Client: The target is a glutaredoxin domain-containing protein from Alcanivorax: MKRLVTKWKRWFQGSDSPALGRSPAQQRTLDQAGENLTLFFFPSCPFCRKVLREIEHMQLTIECRNIRQDVGARDALKAGGGRTTVPCLLISEGEQVQWLYESSDIVRFLRAWSASVLSG

The starting nanobody, numbered sequentially, is: QVQLQESGGGLVQSGGSLRLSCAASRNSFSVMDFGWYRQAPGNQRELVASISLLFRTNYVDSVKGRFTISRDIAENTVYLQMNSLNPEDTAVYYCKGEDPTLSPPEDYWGKGTQVTVSS

Predicted starting complex, target first:
Amino acid sequence: MKRLVTKWKRWFQGSDSPALGRSPAQQRTLDQAGENLTLFFFPSCPFCRKVLREIEHMQLTIECRNIRQDVGARDALKAGGGRTTVPCLLISEGEQVQWLYESSDIVRFLRAWSASVLSG
Amino acid sequence: QVQLQESGGGLVQSGGSLRLSCAASRNSFSVMDFGWYRQAPGNQRELVASISLLFRTNYVDSVKGRFTISRDIAENTVYLQMNSLNPEDTAVYYCKGEDPTLSPPEDYWGKGTQVTVSS
């Protein structure tokens, strides 16, 4: 099931950041692994912006769903995660589905996740 | 510090099922790797199953197809579903957590839960 790409994701996909020291193969690996992640947010939320800035800094490609513009996203968040609180990161790996709340926890997870994906 | 508490052990007949739970104190659950280990009397503690923060799982050959490890971030809990149990599965089962984001990395162990499989 495909999700809409947010303006944050598209805007950043036009940027190149050699300061991260990633090869194109490493970036493709991250982009592919990132297909398993979905961020639920709305643009004016300060905690969501904290997560979005981290995604931007690390140049991750993650689907972002705006719960104030996408009723399906809000319904999915409530039904799956149990709360409509944002930010929330949906982690889908095979048949395992996890809902991670709290911006600080999401940032810490993304840092550990990206490092683990790149190391192998 | 992370604290791990196992539960769900007990006495079960051969062919039966049990589900072990390992509840972690909050903090670092989502970034940790977890494993279930077991120790029968007179034996060394051995790995049974593991699950990484990327949800990659591994199983010892003797439990493949019978045991399933999973994790639930919302509940800060790791599970071991044990099906088709036999008397050779009798052991104390321990949950181990590893936080690779620390330097040096830290390992945490639960106190264990007894699983006894009768014939």

Consultant: Every structure and binding outcome here is computed rather than measured.

Client: How does L53I, in the binder's CDR2, stack up against the starting design?

Consultant: The start has no reliable pose, so L53's contacts are unknown. The mutant comes out ahead in predicted binding and becomes the best design so far. I53 rests on target helix residues F109, A112 and W113. Isoleucine branches closer to the backbone than leucine, which may suit this hydrophobic patch.

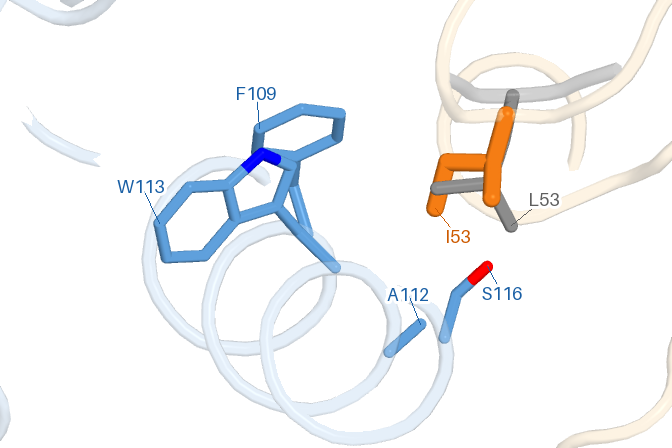
L53I by target F109, A112 and W113, with the old side chain gray, the new orange and the target's residues blue. Here and below, any dashes link polar atoms that lie close in one sampled model; the description keeps to bonds found in a majority of the models.

Client: Does D33E, in CDR1, improve affinity?

Consultant: D33 has no lasting contact with the target. Predicted affinity drops, and the pose becomes uncertain. The charge is unchanged, and the contacts don't explain the loss.

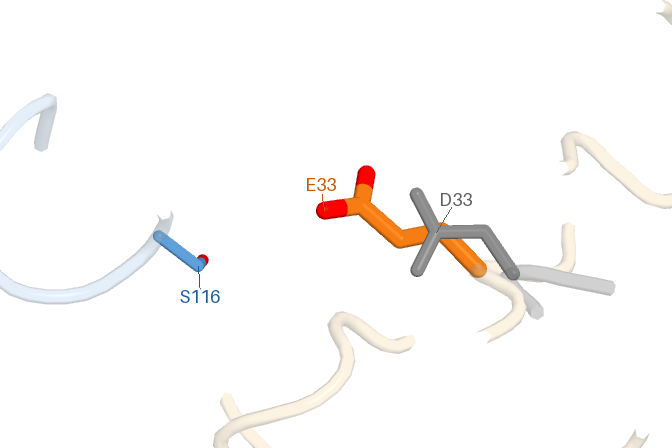
D33E beside target S116.

Client: Is the effect of T101K, in CDR3, positive, negative or null?

Consultant: T101 only grazes target A112. The predicted effect is null, so threonine stays. Lysine also just brushes A112. Binder I73 gains target F109, while I53 loses W113 and binder N27 loses a backbone hydrogen bond to target R108. Position 101 seems peripheral.

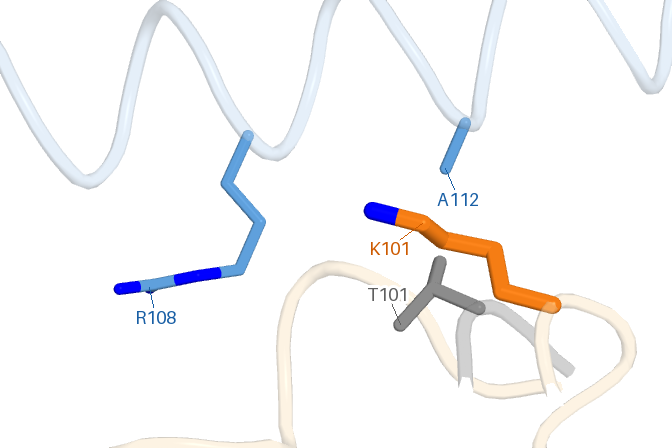
T101K with target R108 and A112.

Client: Would you class I53Q as affinity-enhancing, affinity-reducing or neutral?

Consultant: I53 sits against target F109, A112 and W113. The replacement is predicted to be strongly affinity-reducing, with no dependable pose. A polar amide is probably costly to bury on that nonpolar surface.

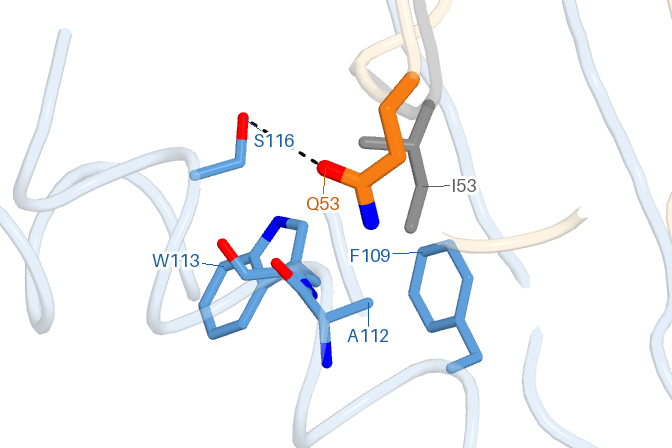
I53Q with target F109, A112 and W113.

Client: How does S30A, in CDR1, compare with the best design so far?

Consultant: S30 lies against target L100. Predicted binding is roughly level, and serine stays. Alanine only skims target F109, suggesting that serine's hydroxyl and its L100 contact contribute little.

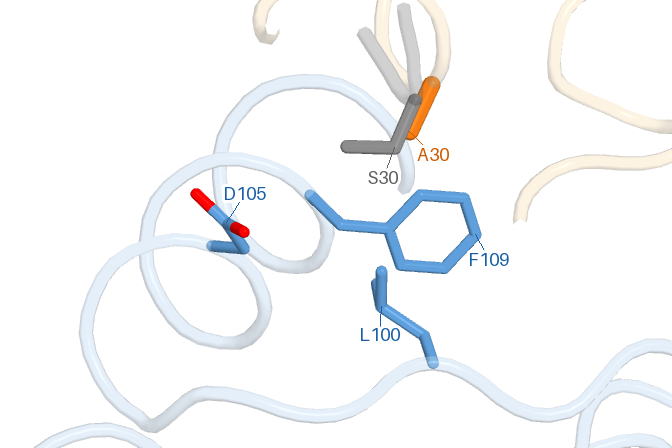
S30A near target L100, D105 and F109.

Client: Does F55H, in CDR2, raise affinity?

Consultant: F55 lies across the target's strand residues E93, Q96 and Q98. Modelled affinity falls sharply, and no clear pose remains. Those polar residues also have hydrocarbon stems, which a nonpolar ring may cover better than histidine does.

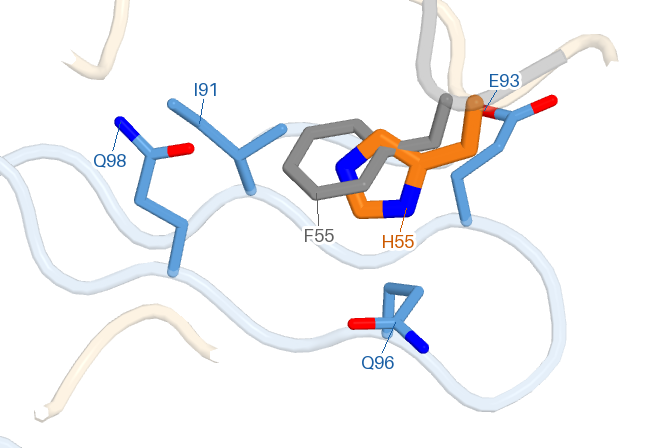
F55H with target I91, E93, Q96 and Q98.

Client: Is L54Y, next door, positive, negative or null?

Consultant: L54 nestles against W113, S116 and V117 on the target helix. The predicted effect is strongly negative, and the binder has no settled placement. Tyrosine is probably too bulky for the space leucine fills.

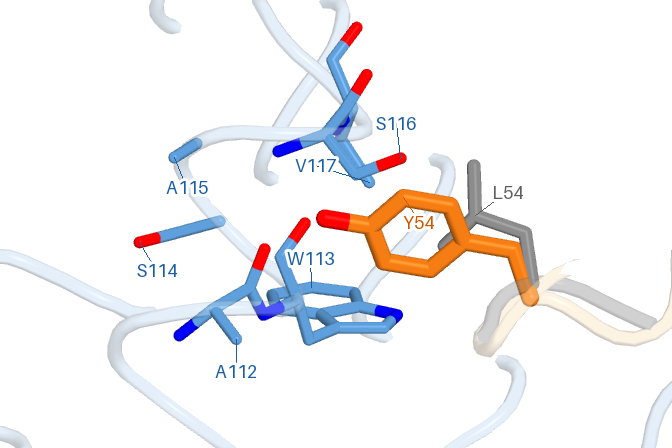
L54Y laid onto the earlier design's pose, with target W113, S116 and V117.

Client: How would you classify S30D?

Consultant: S30 touches target L100. The replacement is affinity-reducing in the prediction, and the pose is uncertain. Aspartate would put a negative charge near target D105, so repulsion is plausible.

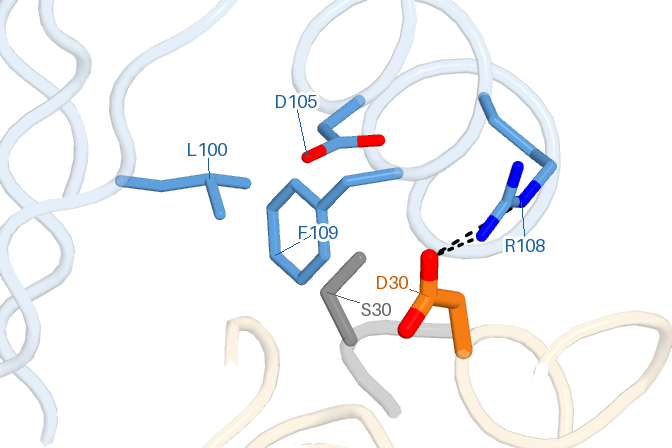
S30D with target L100, D105, R108 and F109.

Client: Where does I53P stand against the best design so far?

Consultant: I53 covers target F109, A112 and W113. The mutant is far behind in predicted binding, without a credible pose. Proline has less reach and restricts the backbone, so it may both uncover the patch and distort CDR2.

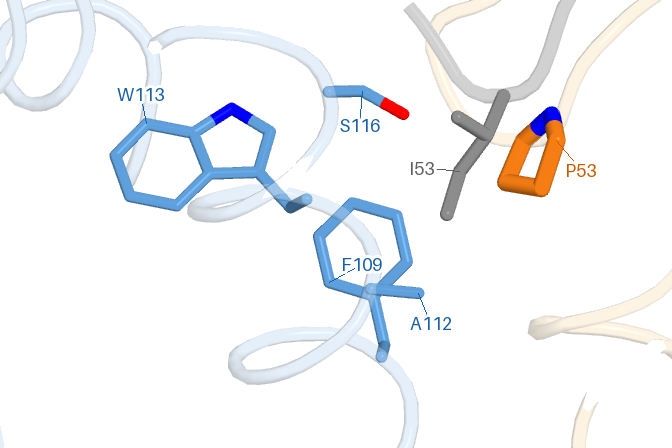
I53P with target F109, A112 and W113.

Client: Does S30N improve affinity?

Consultant: S30 rests on target L100. Predicted affinity holds steady, so serine stays. Asparagine lightly touches target L100, D105 and F109. It is about aspartate's size but neutral, which supports charge as aspartate's problem.

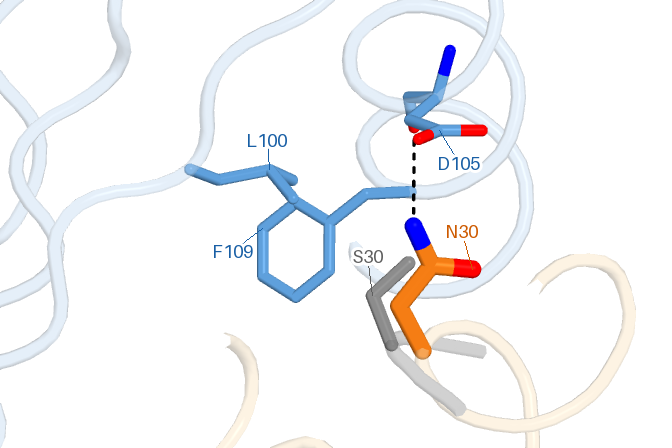
S30N with target L100, D105 and F109.

Client: Which way does V31W, in CDR1, move affinity, if at all?

Consultant: V31 presses against target R108 and A112. The computed effect is negative, with no trustworthy pose. Tryptophan may be too large to fit so close to the helix.

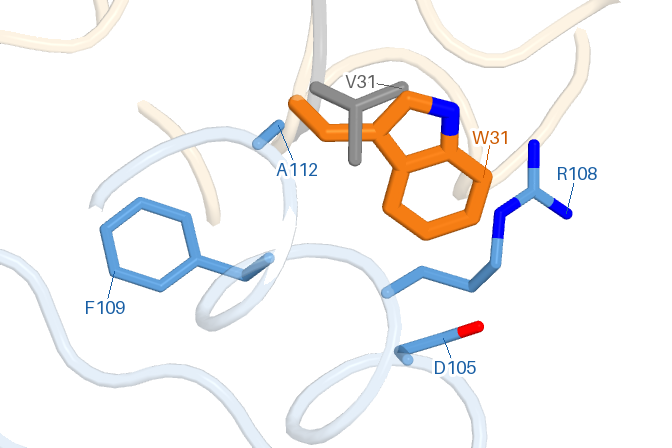
V31W with target R108, F109 and A112.

Client: Is V31Y enhancing, reducing or neutral?

Consultant: It replaces the same valine on target R108 and A112. It is predicted to reduce affinity, again leaving the pose unresolved. Both aromatic results suggest limited room here.

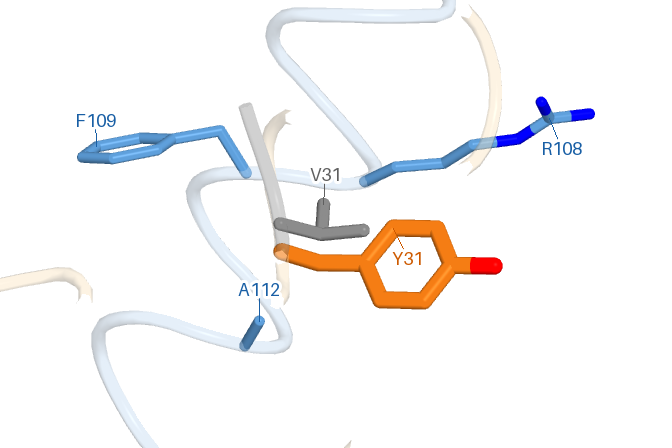
V31Y with target R108, F109 and A112.

Client: How does S30P stack up?

Consultant: S30 contacts target L100. The mutant is far ahead in predicted binding and becomes the best design so far. Proline itself makes no persistent contact, but binder R26 gains a salt bridge with target D105, and binder V31 and I73 gain target F109. V31 leaves R108 and A112, and N27 loses its backbone hydrogen bond to R108. Proline probably acts indirectly, holding CDR1 in a favorable shape.

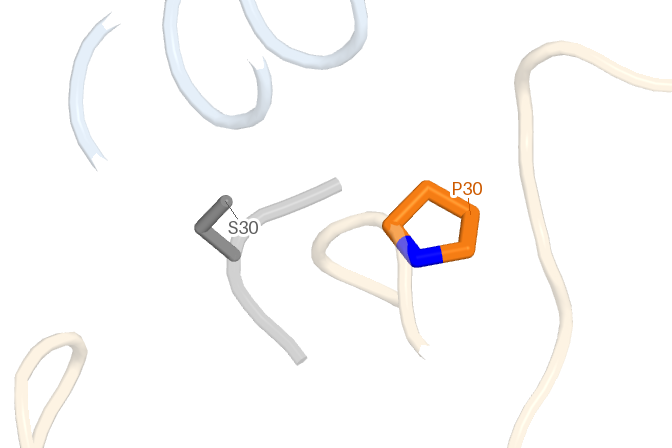
S30P, with the old binder laid onto the new pose and no target residue close enough to draw.

Client: With P30 in place, does F55Y improve affinity?

Consultant: F55 still spans target E93, Q96 and Q98. Predicted affinity drops steeply, and the pose becomes unreliable. Tyrosine adds only a hydroxyl, which may crowd the site or be buried without a partner. As with histidine, added polarity seems unwelcome.

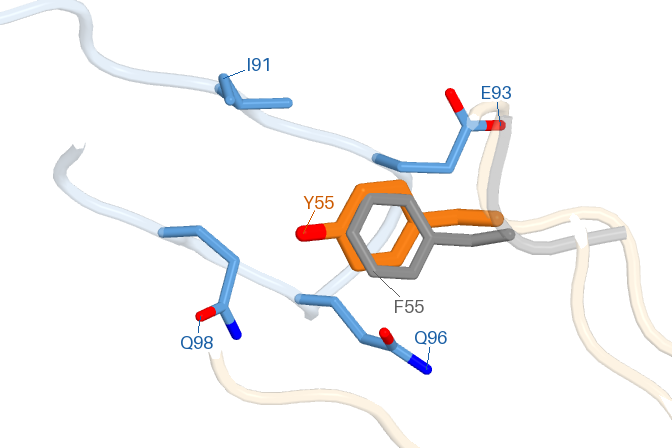
F55Y with target I91, E93, Q96 and Q98.

Client: Is V31T positive, negative or null?

Consultant: V31 now leans on target F109. The predicted effect is strongly negative. Threonine sits on target R108 and A112 instead. It is nearly valine's shape but swaps a methyl for a hydroxyl, so hydrophobicity appears to matter here as well as size.

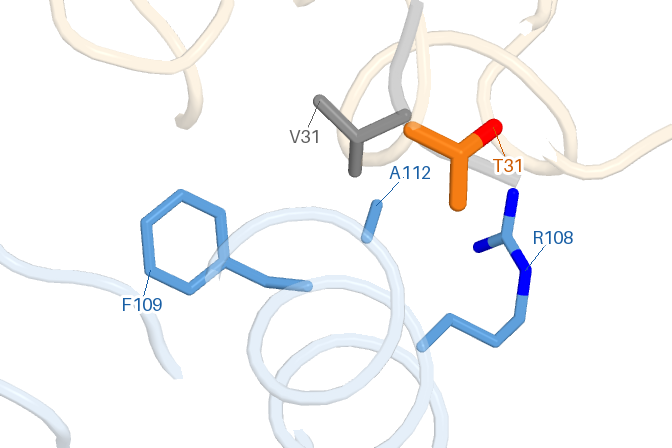
V31T with target R108, F109 and A112.

Client: What class does F55L fall into?

Consultant: F55 rests on target E93, Q96 and Q98. The replacement is neutral for predicted affinity, and phenylalanine stays. Leucine keeps all three contacts and adds a backbone hydrogen bond to Q96. Binder R56 gains a salt bridge with E93, while binder L54 loses target S116. In this design, a nonpolar side chain seems sufficient without a ring.

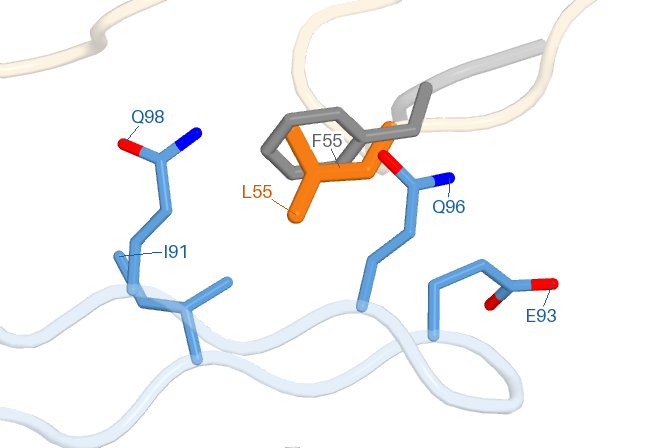
F55L with target I91, E93, Q96 and Q98.

Client: How does D33E compare now that the binder has P30?

Consultant: D33 still has no stable target contact. The mutant is far ahead in predicted binding and becomes the best design so far. E33 has no stable contact either. However, binder N27 and F29 gain backbone hydrogen bonds to target R108, and P30 gains target A112, while V31 loses F109 and T101 loses A112. Since this replacement was unfavorable with S30, its effect apparently depends on proline, perhaps through the shape of CDR1.

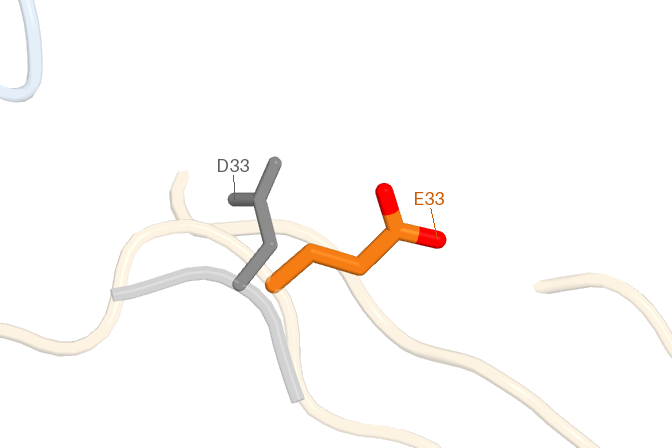
D33E, with no target residue close enough to draw.

Client: With E33 carried forward, does the reversion I53L improve affinity?

Consultant: I53 still meets target F109, A112 and W113. Predicted affinity drops. Leucine keeps F109 and A112 but misses W113. Binder V31 gains target R108, F109 and A112, but N27 and P30 lose their R108 contacts and F29 loses L100. Isoleucine's shape again seems the better fit.

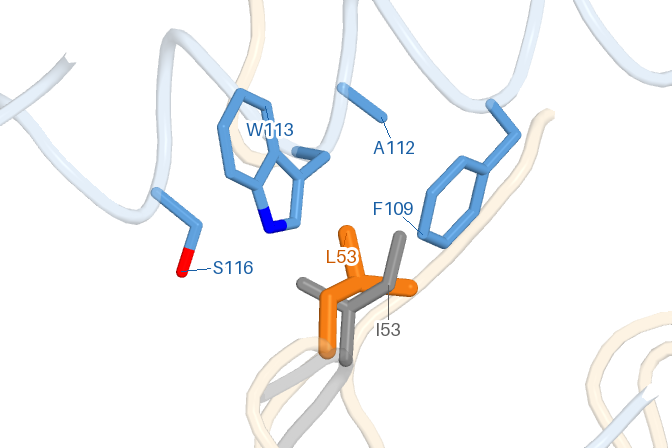
I53L with target F109, A112 and W113.

Client: Is F55L positive, negative or null alongside E33?

Consultant: F55 again covers target E93, Q96 and Q98. The predicted effect is strongly negative. The pose shifts, putting leucine on target I91, S92, Q96 and V97. Binder P30, V31 and R56 pick up contacts, but F29 loses target L100, D105 and its backbone hydrogen bond to R108. The ring may be needed to hold this particular pose, although leucine sufficed with D33.

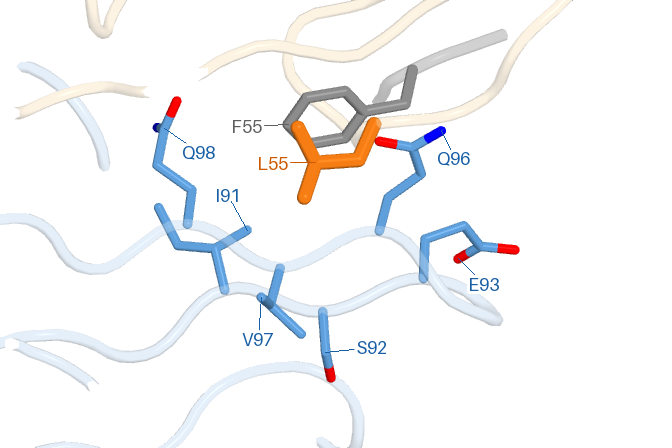
F55L with target I91, S92, Q96 and V97.

Client: Which design is best overall?

Consultant: The one carrying L53I, S30P and D33E. Its predicted binding is far better than the start's, and its interface is modelled with confidence: QVQLQESGGGLVQSGGSLRLSCAASRNSFPVMEFGWYRQAPGNQRELVASISILFRTNYVDSVKGRFTISRDIAENTVYLQMNSLNPEDTAVYYCKGEDPTLSPPEDYWGKGTQVTVSS

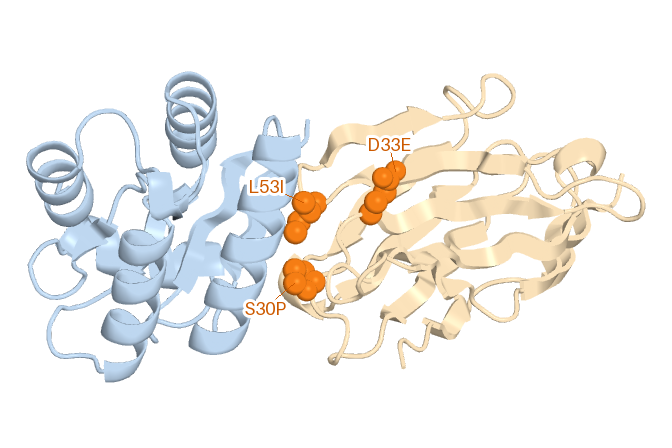
The final complex, with the target pale blue, the binder pale orange and side chains that differ from the start as orange spheres.

Client: What does this target want from a binder?

Consultant: The predictions favor nonpolar CDR2 side chains of closely matched shape: isoleucine at 53 on target F109, A112 and W113, leucine at 54 on W113, S116 and V117, and phenylalanine at 55 across E93, Q96 and Q98.

In CDR1, they favor proline at 30, against target R108, F109 and A112, combined with glutamate at 33, which seems to act indirectly. Binder R26 pairs with target D105, N27 and F29 make backbone hydrogen bonds to R108, F29 also covers L100, and M32 meets A112 and S116. In the framework, R71 and I73 make backbone hydrogen bonds to target Q98, and I73 rests on I91 and F109. These supporting residues are untested by replacement.

The predictions disfavor glutamine, proline or leucine at 53, tyrosine at 54, polar rings at 55, aspartate at 30, and large aromatics or threonine at 31. Leucine at 55 is tolerated only before E33 arrives, and E33 helps only with P30, so each replacement needs judging in the design that will carry it.